Designing a nanobody against a putative Se/S carrier protein-like domain

The target is the putative Se/S carrier protein-like domain-containing protein from Thermodesulfatator, possibly just one domain of it: MKVILLFPSIHYVLKAEKILKKEGVNLDLVPVPKEISSDCGMALEIKKDDLPLALKTLASKNLKPSSCQEKTPQGYQEVIL

The starting binder is a nanobody, numbered sequentially along its chain: QVQLQESGGGLVQAGGSLRLSCVASGRTSDLDVTVWFRQAPGKERKFVAAIDGVETYYAESVKGRFTISRDNAKNTVHLQMNSLKPEDTAVYYCHSENEEYEEKYWGKGTQVTVSS

The two are predicted to dock like this:
């Protein structure tokens, strides 16, 4: 199971990527799906099981995703943070 | 309004090199970060490389082979692609964002084809 972490800009996505990689979180940089944003930016994809560690690690660096989305058969659904 | 245009794609043999350019026109002083994505036929778009100021980022599949750089004028970003492999075949897109105005821009893509 995978979740997508969204941020206000690519700058924050790239900053978050460096932070999480340093903690050993496996991640991918992916385009934001069109279903979520017509502007089509960049986001982080991680395993859902890693979400608590990812959020704690980002918070320690004063960084918070703007949303967290999971792909379901019905589309993308927000995961309550 | 900012317009992005990719160039430098083409047909090359495996082991060869290409240099892609992403040229911004219009209000170019507004661009903060530039990213290259690629999309192979029938696949999802994948991250390739990004440049944010002097910081560079690379997908593991291209690390050591590709180099992203910015022109001193800040209106052109280059992707130097060396040691090309057939699996690098894709349409390459540049994307840029302006954080201050929260504006996002895309190019139309340039085809890269690597033959074996």
């Amino acid at each position: 199971m995978k979740v997508i972490l969204l941020f206000p800009s690519i700058h924050y996505v790239l900053k978050a990527e460096k932070i999480l990689k340093k903690e050993g979180v496996n991640l991918d940089l992916v385009p934001v799906p069109k279903e979520i944003s017509s502007d089509c930016g960049m986001a982080l994809e991680i395993k859902k099981d890693d979400l608590p560690l990812a959020l704690k690690t980002l918070a320690s660096k004063n960084l918070k995703p703007s949303s967290c989305q999971e792909k379901t058969p019905q589309g993308y659904q927000e995961v309550i943070l | 309004q900012v317009q992005l245009q990719e160039s430098g794609g083409g047909l090359v043999q495996a082991g060869g090199s290409l240099r892609l350019s992403c040229v911004a026109s219009g209000r170019t002083s507004d661009l903060d970060v530039t990213v290259w994505f690629r999309q192979a036929p029938g696949k999802e778009r994948k991250f390739v490389a990004a440049i944010d100021g002097v910081e560079t980022y690379y997908a593991e599949s291209v690390k050591g082979r590709f180099t992203i750089s910015r022109d001193n004028a800040k209106n052109t970003v280059h992707l130097q692609m060396n040691s090309l492999k057939p699996e690098d075949t894709a349409v390459y897109y540049c994307h840029s964002e302006n954080e201050e105005y929260e504006e996002k821009y895309w190019g139309k893509g340039t085809q890269v084809t690597v033959s074996s």

All structures and binding effects here are computed estimates that only experiments could confirm.

1. Does changing the binder's glutamate 55 to aspartate and tyrosine 57 to tryptophan in CDR2, with tyrosine 101 to lysine in CDR3, make a better binder? Yes, it is predicted to. Trp57 keeps tyrosine's contacts with target Leu14 and Lys18 and adds hydrogen bonds to Glu17 and the Leu14 backbone. The shorter Asp55 gives up a salt bridge to target Lys18, and position 101 makes no lasting contact either way. The larger ring plausibly covers this helix better, though the mutations share the credit. This design becomes the reference, the one that later steps build on and are compared with.

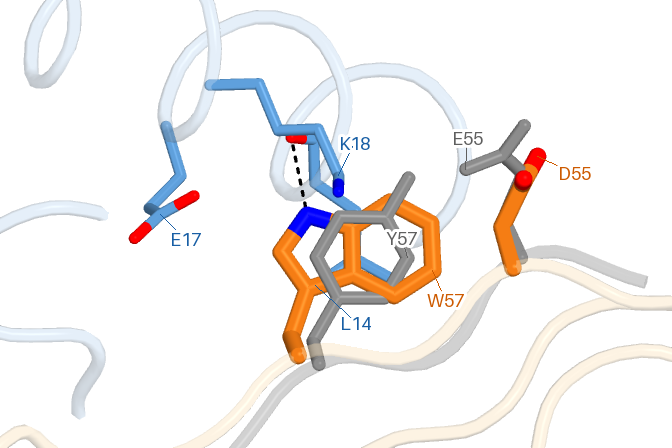
Tyrosine 57 to tryptophan and glutamate 55 to aspartate by target Leu14, Glu17 and Lys18, with old side chains gray, new ones orange and the target's residues blue. The close-ups each come from a single predicted structure, whose polar contacts are dashed; the text follows the consensus of the predictions, so the two can differ.

2. Is it true that glutamate 97 to leucine, in CDR3, would impair recognition of the target? True, recognition is predicted to suffer. Glu97 lies against target Ile10 and Cys40 and hydrogen-bonds to the Gly41 backbone. Leucine, with no polar tip, keeps only Ile10, and the binder's Val35 and Phe37 lose contacts too. Exposed backbone here seems to need a polar partner, so the glutamate stays.

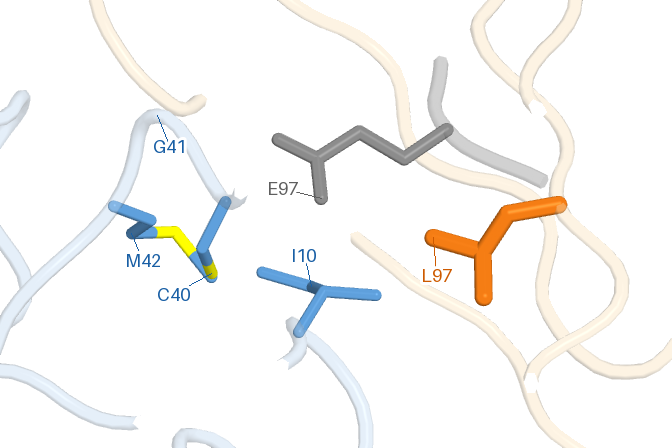
Glutamate 97 to leucine, with target Ile10, Cys40, Gly41 and Met42.

3. Would aspartate 32 to glutamate, in CDR1, hurt how the binder sticks? No, the prediction shows no real effect. Neither side chain makes lasting contact with the target, so the extra length has little to act on. The reference is unchanged.

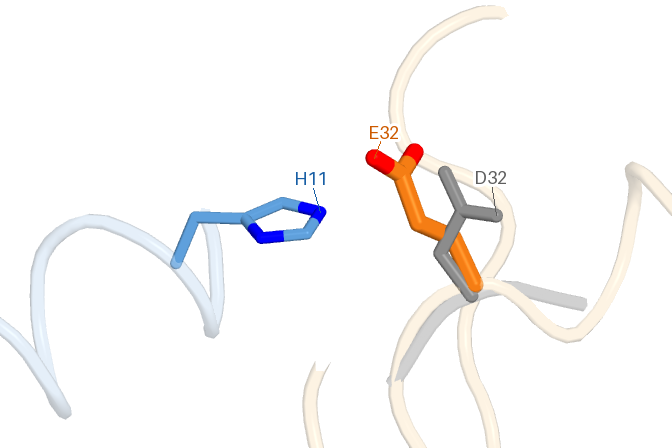
Aspartate 32 to glutamate, near target His11.

4. Could aspartate 52 to serine and tryptophan 57 to lysine in CDR2, with glutamate 99 to glutamine in CDR3, tighten the hold? No, a looser hold is predicted. Ser52 loses the hydrogen bond to target His11. Lys57 forms a salt bridge with target Glu17, but abandons Leu14 and Lys18 and brings its positive charge near Lys21. Residue 99 moves from target Ser9 to His11. The new salt bridge apparently cannot offset the combined losses, and we keep none of these mutations.

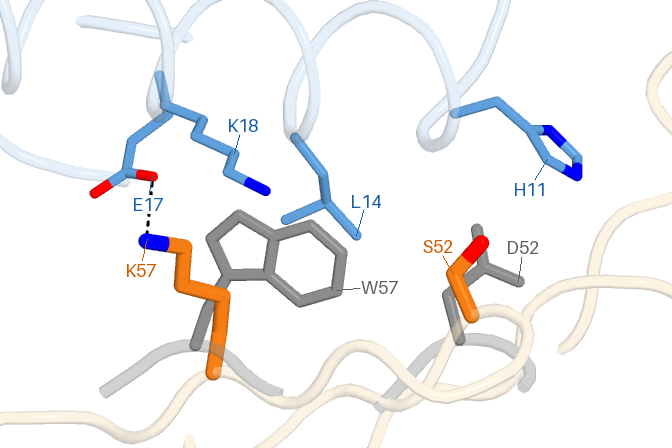
Tryptophan 57 to lysine and aspartate 52 to serine, with target His11, Leu14, Glu17 and Lys18.

5. Does aspartate 52 to arginine, by itself, improve the binder? No, it is predicted to be a worse one. Arginine still hydrogen-bonds to target His11 and even rests against it, so the contacts do not explain the decline. Perhaps a short, acidic partner suits this histidine better than a long, basic one. Asp52 remains.

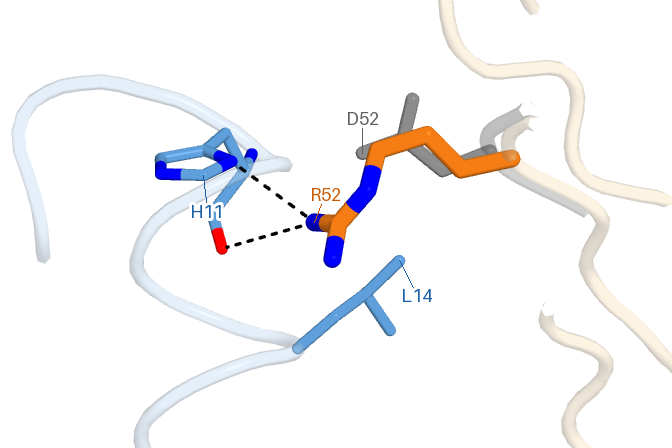
Aspartate 52 to arginine, with target His11 and Leu14.

6. Suppose we claim that valine 35 to isoleucine, in CDR1, impairs recognition. Is that so? Yes, according to the prediction. Both residues touch target Ile10 and Met42, so no lost contact accounts for it. One inference is that valine already fills this hydrophobic space and an extra carbon crowds it. We keep valine.

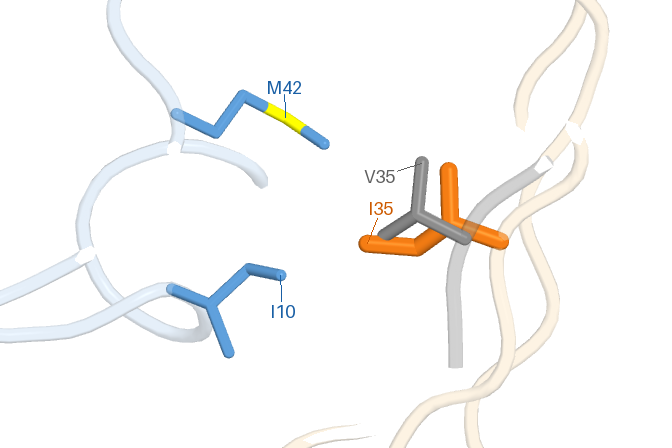
Valine 35 to isoleucine, with target Ile10 and Met42.

7. Would aspartate 32 to serine weaken binding? No, it is expected to make little difference. Like aspartate and glutamate, serine finds no steady partner on the target. The binder's Glu102 comes near the similarly charged target Asp39, without an evident cost. Position 32 looks tolerant, but the reference stays.

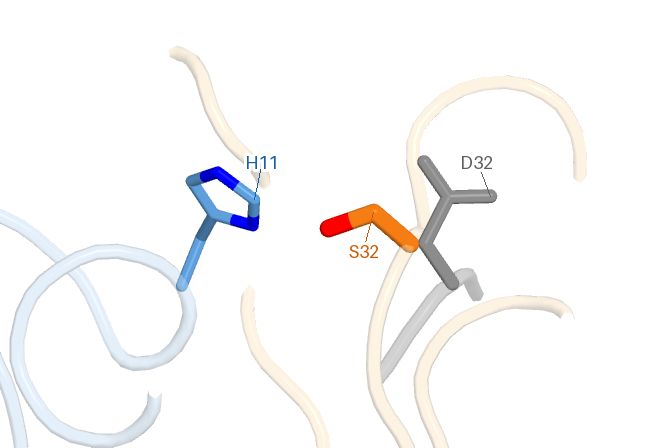
Aspartate 32 to serine, near target His11.

8. Could valine 33 to tyrosine in CDR1, with threonine 56 to valine and tyrosine 58 to arginine in CDR2, give a firmer grip? No, the modelled grip is looser. Tyr33 meets target Ile10 as valine does, and residue 58 only grazes Lys21 before and after. Val56 loses the backbone hydrogen bond that Thr56 makes with target Lys18. That loss or the added bulk at 33 may matter, but we cannot separate them, and the set is dropped.

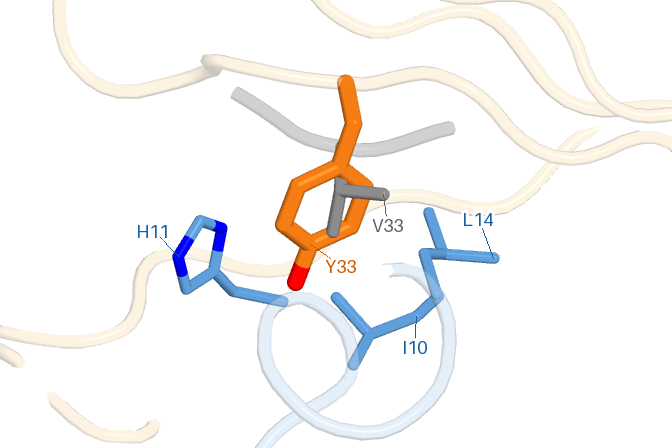
Valine 33 to tyrosine, with target Ile10, His11 and Leu14.

9. Does glutamate 97 to serine make this a better binder? No, a far worse one is predicted. Serine hardly reaches target Ile10, and the contacts with Cys40 and Gly41 disappear. The binder shifts on the target, Val35 leaving Ile10 and Lys104 leaving Ser38 and Cys40. Leucine offers bulk without polarity and serine polarity without reach, which suggests that this site needs both. Glu97 is retained.

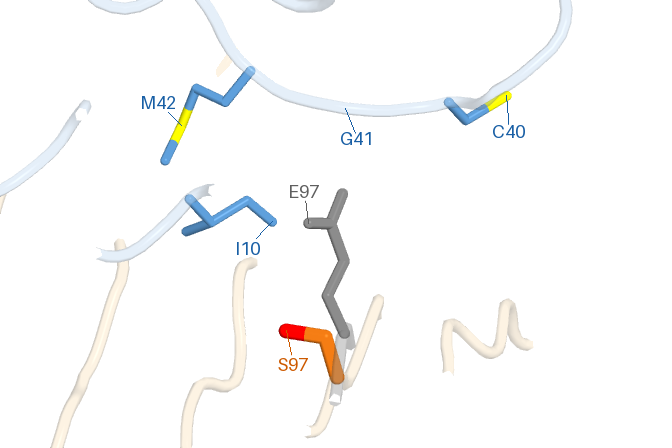
Glutamate 97 to serine, with target Ile10, Cys40, Gly41 and Met42.

10. Is it fair to say that valine 33 to histidine, aspartate 52 to histidine and, in CDR3, lysine 104 to asparagine would impair recognition? Yes, poorer recognition is predicted. His33 stays against target Ile10, but His52 loses the hydrogen bond to His11. Lys104 hydrogen-bonds to the backbone of target Ser38 and Asp39 and leans on Cys40, whereas the shorter asparagine only brushes that loop. Either loss could contribute, and the reference stands.

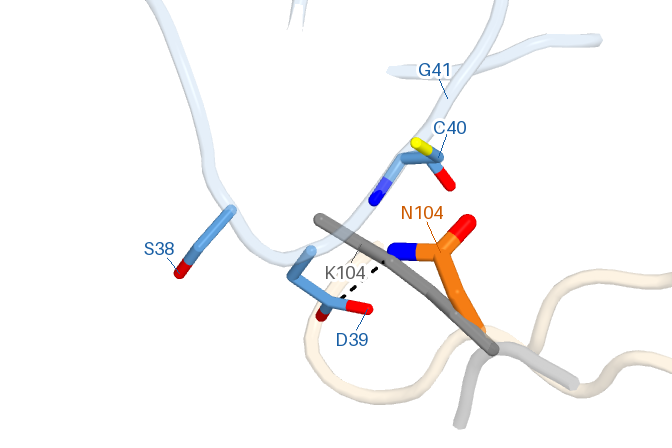
Lysine 104 to asparagine, with target Ser38, Asp39, Cys40 and Gly41.

11. Would glutamate 99 to leucine hurt how the binder sticks? Yes, it is predicted to hurt. The side chain trades target Ser9 for His11, as glutamine does in step 4. Both replacements remove a negative charge, which may be useful here, though the contacts do not settle the cause. We keep Glu99.

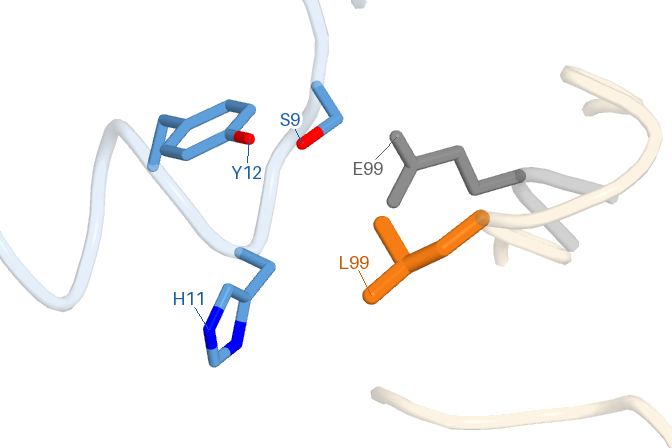
Glutamate 99 to leucine, with target Ser9, His11 and Tyr12.

12. Could aspartate 32 to threonine, with alanine 50 to tryptophan and tyrosine 58 to isoleucine in CDR2, tighten the hold? No, the predicted hold is far looser. The binder cannot be placed reliably on the target, so there are no new contacts to read. In the reference, Asp32 and Tyr58 are peripheral, while little Ala50 sits directly against target Leu14. Crowding by tryptophan is a reasonable but unproven suspect. All three mutations are discarded.

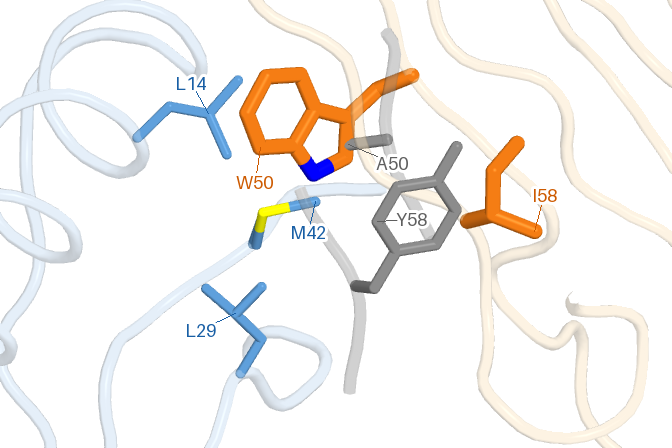
Alanine 50 to tryptophan and tyrosine 58 to isoleucine, with target Leu14, Leu29 and Met42.

13. Does tyrosine 58 to valine make a better binder? No, it is predicted to be about the same. Tyrosine only skims target Lys21, and valine has no steady contact. Elsewhere, the binder's Lys63 moves away from the like charge of Lys21, while Lys104 loses target Ser38 and Cys40. The ring at 58 seems dispensable, but with no gain we keep it.

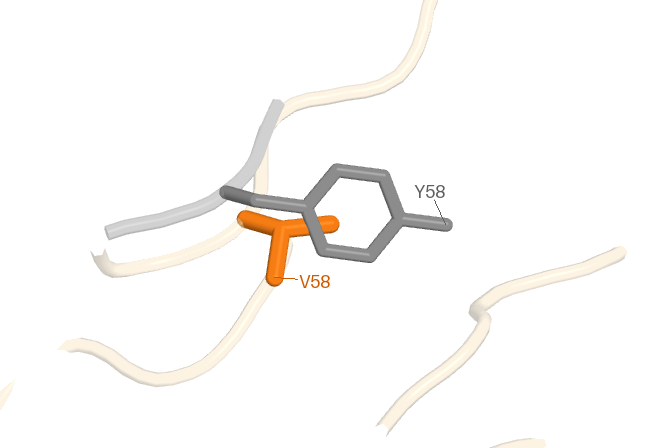
Tyrosine 58 to valine, with no target residue close enough to draw.

14. Would we be justified in saying that valine 33 to proline impairs recognition? No, recognition is predicted to improve. Proline keeps the contact with target Ile10, which the binder's His95 now touches too. Glu97 switches its hydrogen bond from the backbone of target Gly41 to that of Ile10 and leaves Cys40, which binder Trp106 picks up; Lys104 loses its bond to target Ser38. Proline's compact ring restricts the backbone and may steady CDR1 beside Ile10. This design is the new reference.

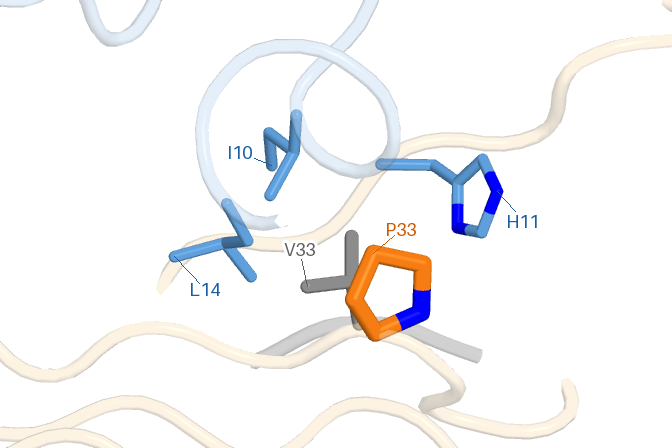
Valine 33 to proline, with target Ile10, His11 and Leu14.

15. Would aspartate 52 to threonine, with serine 96 to arginine and lysine 104 to arginine in CDR3, harm binding? Yes, harm is predicted. Arg104 gains a salt bridge to target Asp39 and a hydrogen bond to the Pro8 backbone. But Thr52 gives up the hydrogen bond to target His11, and Arg96 loses serine's faint touch on Ile10. Every design lacking Asp52 has fared worse, which makes that mutation a plausible cause. The reference holds.

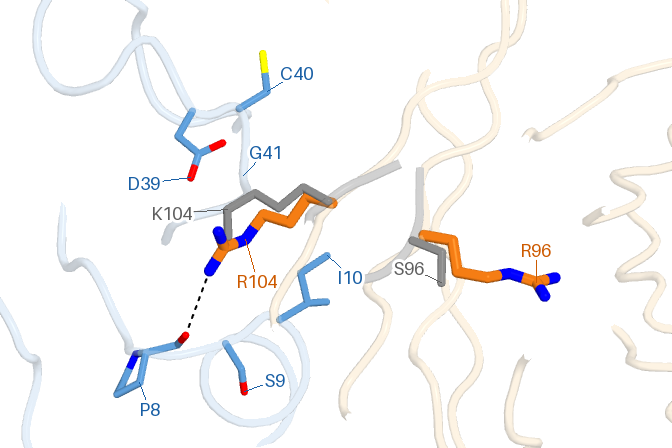
Lysine 104 to arginine and serine 96 to arginine, with target Pro8, Ser9, Ile10, Asp39, Cys40 and Gly41.

16. Could lysine 104 to phenylalanine give the binder a tighter hold? Yes, a much tighter one is predicted. In the reference, lysine rests only against target Asp39, whereas the ring spans Ser9, Asp39 and Cys40. The binder's His95 and Glu97 gain hydrogen bonds to the backbone of target Gly41 and His11 respectively, though Trp106 leaves Cys40. Despite the nearby acid, a broad, flat side chain seems to serve better than a positive charge, perhaps by settling CDR3 against both target loops. We adopt this design as the reference.

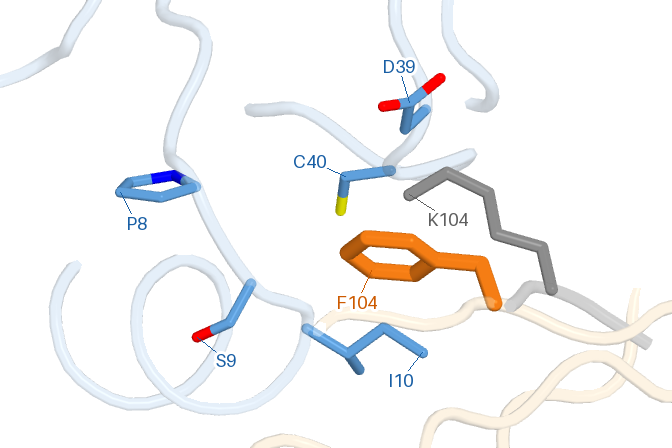
Lysine 104 to phenylalanine, with target Pro8, Ser9, Ile10, Asp39 and Cys40.

17. Do threonine 56 to methionine in CDR2, and histidine 95 to arginine and glutamate 97 to tyrosine in CDR3, improve the binder? No, it is predicted to be far worse. No dependable binding arrangement emerges. In the reference, Thr56 hardly meets target Lys18, but His95 and Glu97 both press on Ile10 and hydrogen-bond to the target's backbone. Larger residues probably disrupt that network, although no single mutation can be blamed. None is kept.

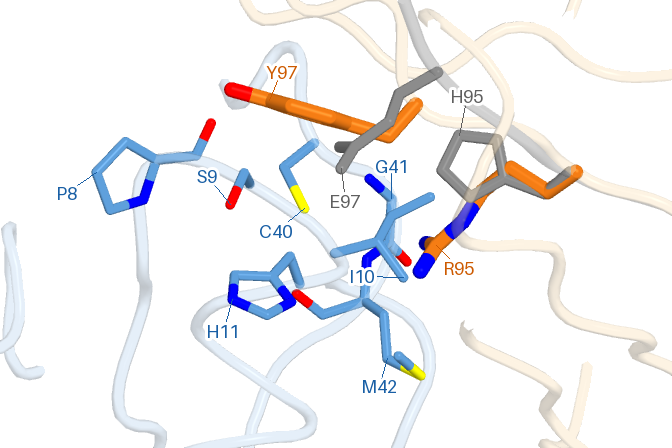
Histidine 95 to arginine and glutamate 97 to tyrosine, overlaid on the reference's pose, with target Ser9, Ile10, His11 and Gly41.

18. Is it true that valine 35 to leucine would impair recognition? True, and the predicted loss is large. Leucine still touches target Ile10 and Met42, but its neighbours rearrange: the binder's Phe47 loses target Met42, Trp57 loses Leu29 and His95 loses Ile10. New CDR2 contacts with target His11, Leu14 and Lys18 do not compensate. As with isoleucine, the extra carbon seems more than this space accepts. Val35 stays.

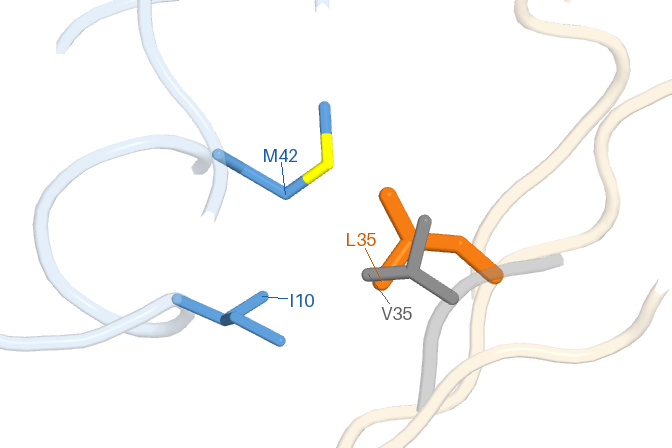
Valine 35 to leucine, with target Ile10 and Met42.

The best design is the one from step 16, which adds Pro33, Asp55, Trp57, Lys101 and Phe104 to the starting nanobody. It is predicted to bind far better than the start, with a confidently modelled interface. Its sequence is: QVQLQESGGGLVQAGGSLRLSCVASGRTSDLDPTVWFRQAPGKERKFVAAIDGVDTWYAESVKGRFTISRDNAKNTVHLQMNSLKPEDTAVYYCHSENEEKEEFYWGKGTQVTVSS

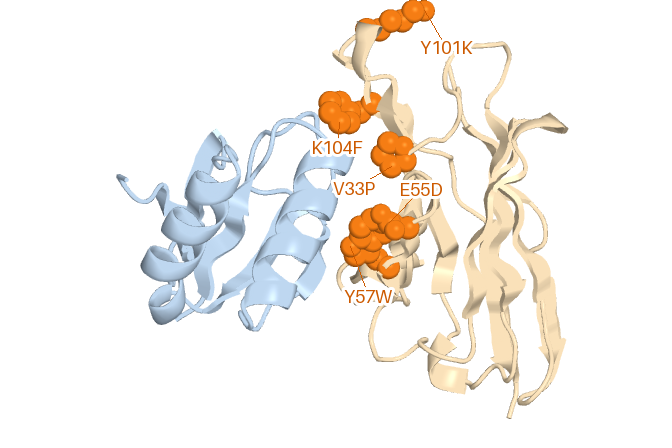
The final complex, with the target pale blue, the binder pale orange and the side chains that differ from the start as orange spheres.

What, then, does this target want from a binder? The predictions favor a close hydrophobic fit: compact Pro33 and Val35 at target Ile10, with Val35 and the framework's Phe37 and Phe47 covering target Met42. Along the target's helix, they favor a short acid at binder position 52 for His11 and, less certainly, small Ala50 and broad Trp57 at Leu14, the tryptophan also hydrogen-bonding to Glu17. In CDR3, they favor an aromatic ring at 104 across target Ser9, Asp39 and Cys40, polar His95 and long, polar Glu97 bonding to the target's backbone, and glutamate at 99.

Binder positions 32 and 58 appear to tolerate change. The predictions argue against enlarging Val35, replacing Asp52, making residue 97 short or purely hydrophobic, and probably adding bulk at 50 or 95. They also caution against trusting a new salt bridge when it comes at the cost of other contacts.